Engineer: Which surface of the target does this nanobody cover?

Analyst: A patch of strands and neighbouring helices on PhnG, a phosphonate metabolism protein. Every structure and binding outcome here is a prediction, with no measurement behind it.

Engineer: The target is MTPTQRHRVLALTPHTRLLSVWQTLGIQTSHRCVRGPETGMAMVRGRMGGSGSAFNLGEMTLTRASVMLEDGSLGHGWVAGRDQDQAELIALIDACARHESWARRIDTELVEPLAQALEEERAQASRQAAATRVDFFTMVRGE

The starting binder, numbered sequentially rather than by an antibody scheme, is EVQLVESGGGLVQAGGSLRLSCVASGITIEDAMMAWYRQPPGNERDWVATIMDELLEFADSVKGRFTVSRDNAKNTLYLQMNSLEPEDTATYYCWDDDYDIWGQGTLVTVSS

Predicted starting complex, target first:
């Protein structure tokens, strides 16, 4: 699973659920923020006709963070909205997921189970015709 | 074989425009987190812009003047630079988060 695919799973998972699963892994490491956490505005891009020229659809509130582990390993996190603790947690998980000591555990014990849960939840919502948001308002798109 | 190659740099007068290209090979850039950085002569590398899926974020110094786009069919990331100022003079670098790789850079010189 690529860092991009992993980030999609982390960002779509509710903060309290992500924190709970993260704590279950028992990974202990110190980190510091090297960027943010900071809330700002990001531009949303769209494409006309799928392969047409990109254009601005609008702006959305985005929170981002970058963290560094004691050994210099760097991680990045971003989420729609204003939850700074969530962005920092995602950045921490990303830094650890790139670390050889923890990458496999994070993939198999955190990311894959959460990805499966998100896929089932999206499939259920789609079947109930409960498309309450346009996908361009989320950080990570399905499919 | 994973590689990023920037091009499109050159000499331009203040107020002018340039479009930089970053062609990726050996990887696919669709949906990936990618960024542009720049290194002014004698200075540290500064962040310019990031694209994450369809979301764009810009450094305050370039907001409103620069934009980023991605052509998935050509596996190419673009930086469109408008209203250029002498302070934009730098070597511009493309970066990919998935592979943590950089291009070689392309020099932009803005004359007053």
């Amino acid at each position: 699973m690529t860092p991009t695919q992993r980030h999609r799973v982390l960002a779509l998972t509710p903060h309290t659920r992500l924190l709970s699963v993260w704590q279950t892994l028992g990974i202990q490491t110190s980190h510091r923020c090297v960027r943010g956490p900071e809330t700002g505005m990001a531009m949303v891009r769209g494409r006309m006709g799928g392969s047409g020229s990109a254009f601005n659809l609008g702006e959305m509130t985005l929170t981002r963070a970058s963290v560094m582990l004691e050994d210099g390993s760097l991680g990045h996190g971003w989420v729609a909205g204003r939850d700074q603790d969530q962005a920092e947690l995602i950045a921490l998980i990303d830094a650890c997921a790139r670390h050889e000591s923890w990458a496999r555990r994070i993939d198999t014990e955190l990311v894959e189970p959460l990805a499966q849960a998100l896929e089932e939840e999206r499939a259920q919502a789609s079947r109930q015709a409960a498309a309450t948001r346009v996908d361009f308002f989320t950080m990570v798109r399905g499919e | 074989e994973v590689q990023l190659v920037e091009s499109g740099g050159g000499l331009v007068q203040a107020g002018g425009s340039l479009r930089l290209s970053c062609v990726a090979s050996g990887i696919t850039i669709e949906d990936a987190m990618m960024a542009w950085y720049r290194q002014p002569p004698g200075n540290e590398r500064d962040w310019v812009a990031t694209i994450m899926d369809e979301l764009l974020e810009f450094a305050d110094s370039v907001k409103g003047r620069f934009t980023v786009s991605r052509d998935n069919a050509k596996n190419t990331l673009y930086l469109q630079m408008n209203s250029l100022e002498p302070e934009d003079t730098a070597t511009y670098y493309c970066w990919d988060d998935d592979y943590d790789i950089w291009g070689q850079g392309t020099l932009v010189t803005v004359s007053s």

In the binder's CDR2, M52 rests on target W78, and L55 on target V44 and M60. Is M52L with L55M expected to increase affinity?

Analyst: No, a large decrease is expected. No reliable binding arrangement emerges, and either mutation could be responsible.

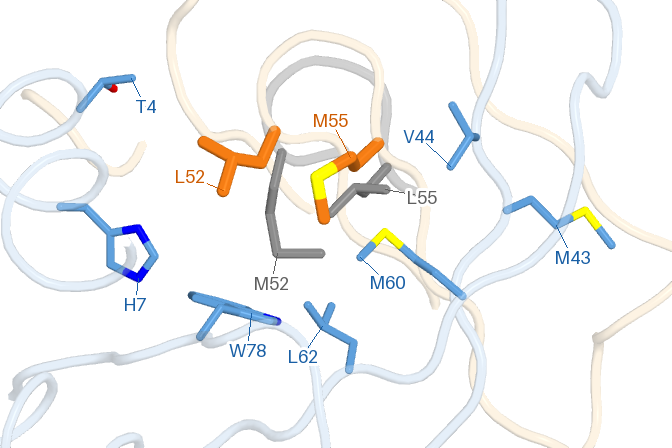
M52L and L55M near target V44, M60 and W78, with old side chains gray, new ones orange and target residues blue. Dashes in these pictures mark polar contacts in a single prediction; the text goes by what most predictions agree on, which may be fewer bonds.

Engineer: Binder A32 grazes target T4, while L56 pairs backbones with target M43 and lies against M43 and R45. Is A32N with L56I better, worse or the same?

Analyst: Far worse in the prediction, with no clear placement. Isoleucine's branching might disturb the pairing, but its effect isn't isolated.

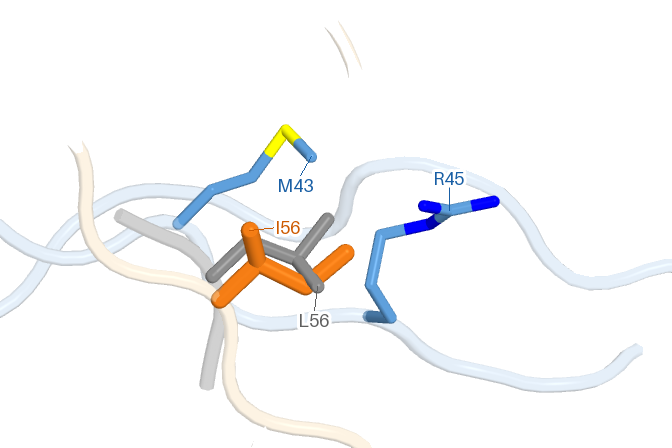
L56I beside target M43 and R45.

Engineer: Binder E54 pairs backbones with target R45 and forms a salt bridge with R47. How would E54W, plus M52V at the W78 contact, change engagement?

Analyst: It greatly weakens predicted engagement. The model finds no dependable fit, perhaps because a bulky ring replaces an acid beside arginines.

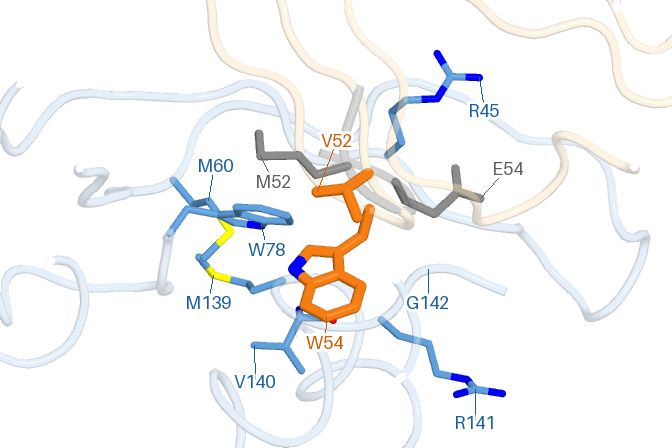
E54W and M52V with target R45, M60 and W78.

Engineer: Where do A32K, D53W and E54Q together land? A32 and E54 sit as before, and binder D53 has no steady partner.

Analyst: Far below the start in predicted binding. The placement is uncertain, though removing two acids and adding lysine plausibly suits this arginine-rich surface poorly.

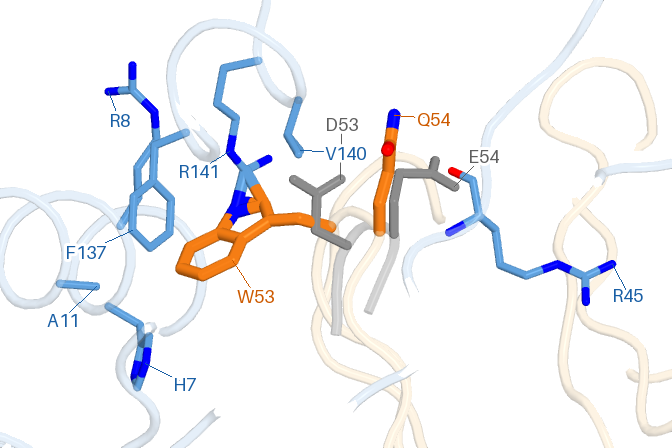
D53W and E54Q near target H7, R8 and R45.

Engineer: Binder D98, in CDR3, touches target P3 and hydrogen-bonds to T4. Is D98S, with E54W at the R45 and R47 contact, harmful or helpful?

Analyst: Very harmful, by prediction. No convincing complex forms, and losing either acid could matter.

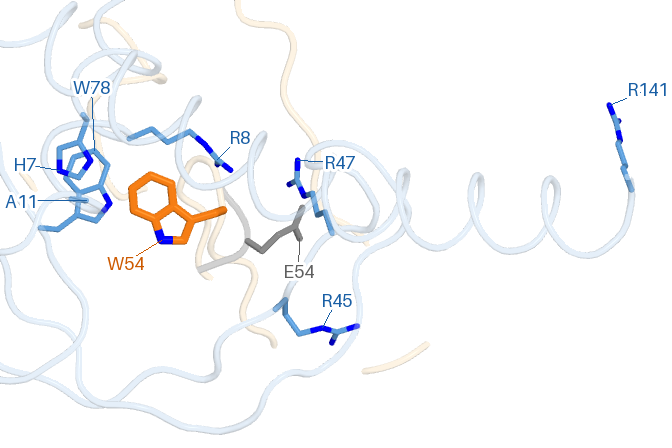
E54W near target R8, R45 and R47.

Engineer: Binder E57 forms a salt bridge with target R64. Is E57W, with L56I at the M43 pairing, expected to raise affinity?

Analyst: No, a steep drop is expected, with no settled placement. Losing the bridge is one possible cause, and isoleucine is another.

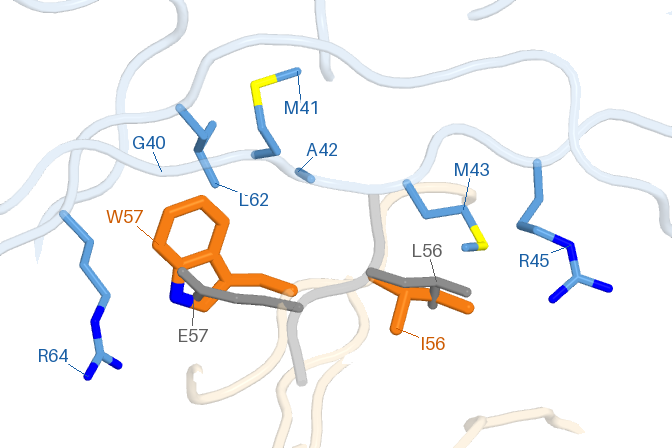
E57W and L56I with target M43, R45 and R64.

Engineer: Next come D53Y at the unengaged position, and E54D and E57T at the bridges to target R47 and R64. Better, worse or the same?

Analyst: Predicted to be worse, so the start remains the best design so far. There are no trustworthy contacts to explain it.

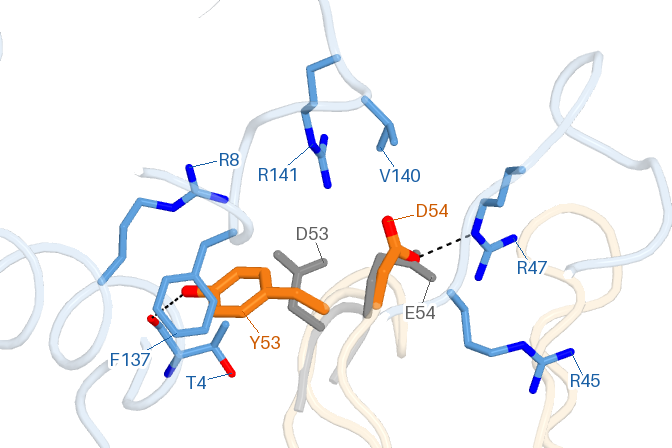
E54D and D53Y near target R8, R45 and R47.

Engineer: Binder D97 holds target R98 through a salt bridge and a backbone hydrogen bond. How would D97Y, with A32V beside target T4, change engagement?

Analyst: It greatly strengthens predicted engagement, and both mutations carry forward. Y97 keeps the backbone bond, hydrogen-bonds to target D94, and nestles among P3, T4, H76, W78, D94 and R98. V32 still only grazes T4. Tyrosine filling this hollow is the likelier cause, though the two aren't separated.

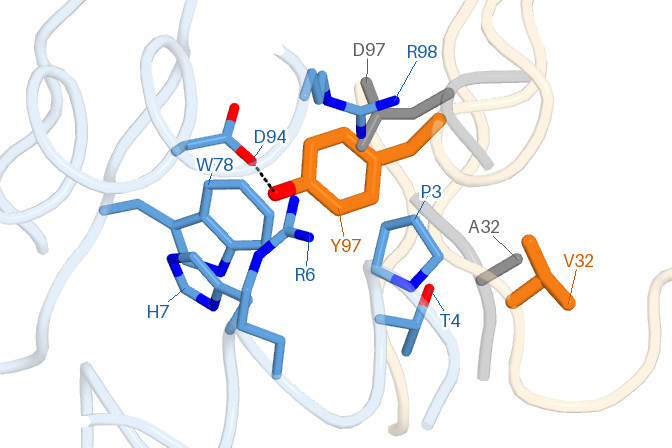
D97Y and A32V with target P3, T4, W78, D94 and R98.

Engineer: Binder E54 now leans on target R45 while pairing with its backbone, and binder W95 touches target H76. Where does E54D with W95L land?

Analyst: Far below the best design so far, by prediction, and without a reliable fit. The smaller side chains may fall short of their partners.

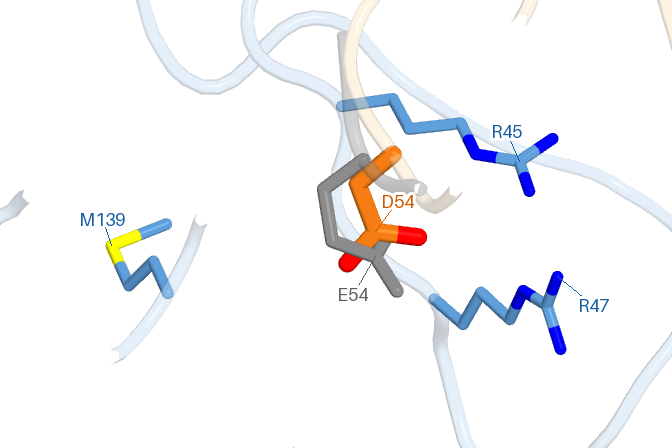
E54D, laid onto the earlier design's pose, near target R45 and R47.

Engineer: Binder M52 still touches target W78, and E57 bridges to target R64. Is M52L with E57D harmful or helpful?

Analyst: Helpful in the model, and both are kept. D57 retains the bridge, touches target L62 and W78, and hydrogen-bonds to W78, while L52 only brushes T4, H7 and R8. Binder M33, T50 and K63 gain contacts with target H7, W78 and M41, respectively. Binder L55 loses V44, and Y97 loses H76 and W78. The shorter acid may allow a better seating, and M52L evidently isn't always harmful.

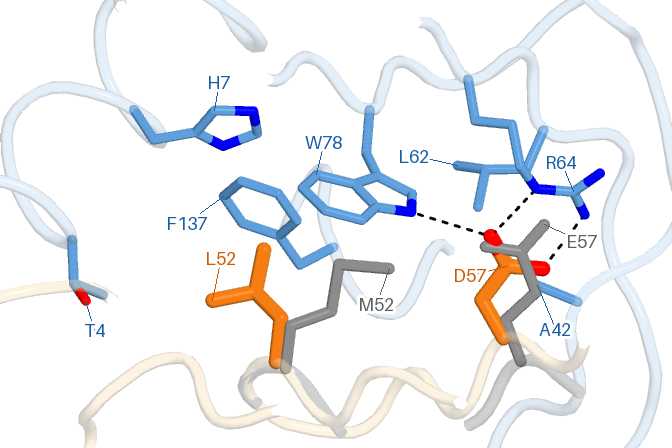
E57D and M52L with target H7, L62, R64 and W78.

Engineer: Binder V32 grazes target T4, D53 now bridges to target R8, and D57 holds R64, L62 and W78. Are V32G, D53F and D57N together expected to increase affinity?

Analyst: No, a large decrease is expected. G32 still grazes T4 and F53 reaches target T4, F136 and F137, but N57 keeps only L62. The new packing probably cannot repay the lost salt bridges and hydrogen bonds.

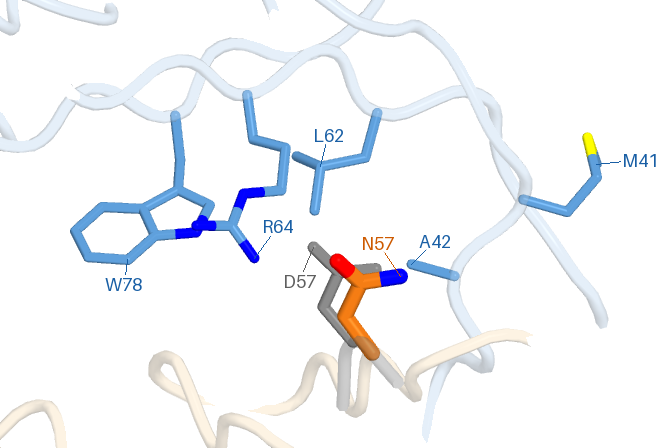
D57N beside target L62, R64 and W78.

Engineer: Binder L52 brushes target T4, H7 and R8, and Y99 has no stable contact. Is L52M with Y99H better, worse or the same?

Analyst: About the same in predicted binding, so neither is kept. H99 stays unengaged. M52 and Y97 regain target W78 while D57 loses it, which suggests an even trade.

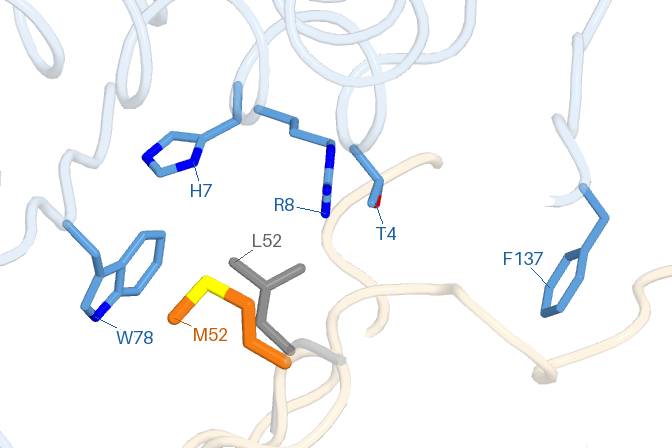
L52M near target T4, H7, R8 and W78.

Engineer: Binder L55 rests on target M60, while I29 and Y99 lack steady partners. How would I29V, L55I and Y99H change engagement?

Analyst: They strengthen it in the model, and all three carry forward. I55 still meets M60, and V29 and H99 remain unengaged. Binder Y97 regains target H76, D98 adds a backbone bond to target R98, and D31 loses one to target R8. The benefit may be indirect, since the mutated residues' own contacts don't explain it.

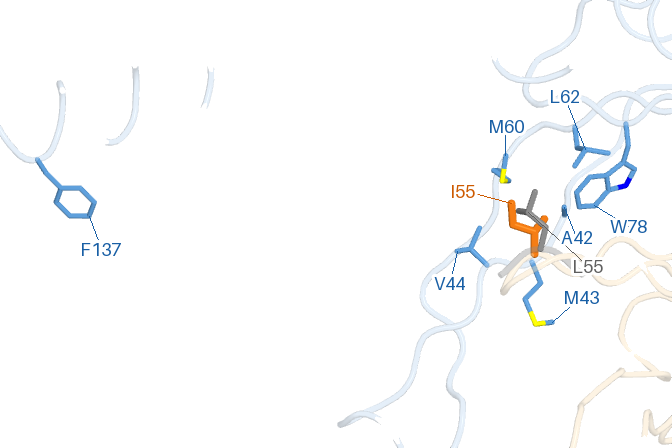
L55I among target V44, M60 and L62.

Engineer: Binder L56 pairs with target M43 and touches R45, F58 covers M43, and Y97 sits by target H76, D94 and R98. Where does a step with L56H, F58L and Y97I land?

Analyst: Its predicted binding falls far below the best design so far, with no dependable placement. Losing tyrosine's ring and hydroxyl is a plausible cause, but any of the three could contribute.

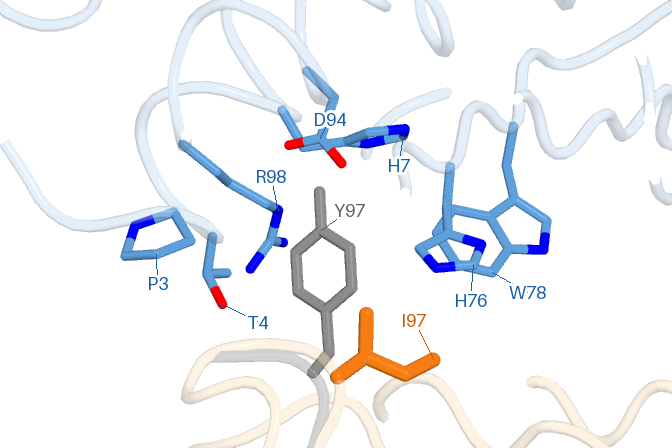
Y97I among target P3, H76, D94 and R98.

Engineer: Binder D31 skims target T4 and R8. Is D31E, with L56F at the M43 and R45 contact, harmful or helpful?

Analyst: Neither; it is predicted to be roughly neutral and isn't kept. E31 skims T4, and F56 preserves both of leucine's contacts, which may be why the ring is tolerated.

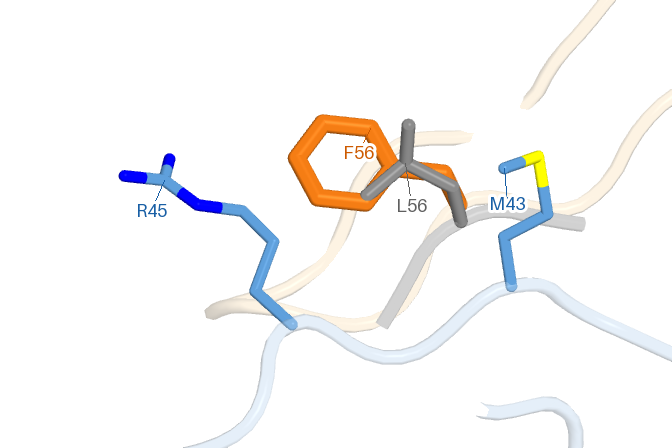
L56F beside target M43 and R45.

Engineer: Which design is best overall?

Analyst: The one from step 13, predicted to bind far better than the start. It carries I29V, A32V, M52L, L55I, E57D, D97Y and Y99H: EVQLVESGGGLVQAGGSLRLSCVASGITVEDVMMAWYRQPPGNERDWVATILDEILDFADSVKGRFTVSRDNAKNTLYLQMNSLEPEDTATYYCWDYDHDIWGQGTLVTVSS

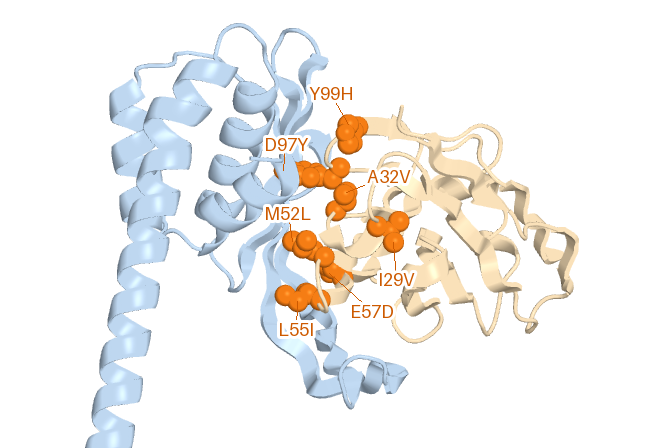
The final complex, with the target pale blue, the binder pale orange and side chains that differ from the start as orange spheres.

Engineer: What does this target want from a binder?

Analyst: In CDR3, the predictions favor tyrosine at 97, packing broadly and hydrogen-bonding to target D94, flanked by W95 on target H76 and D98 bonding to target T4. In CDR2, they favor E54 and L56 pairing backbones with target R45 and M43, hydrophobic side chains at 55 and 58 against target M60 and M43, and aspartates at 53 and 57 facing target R8 and R64. Binder position 52 can take leucine or methionine, and 56 tolerates phenylalanine.

They disfavor variants that remove those acids, replace E54 even with aspartate, or put isoleucine or histidine at 56. Every step combines mutations, so each single-position preference remains an inference.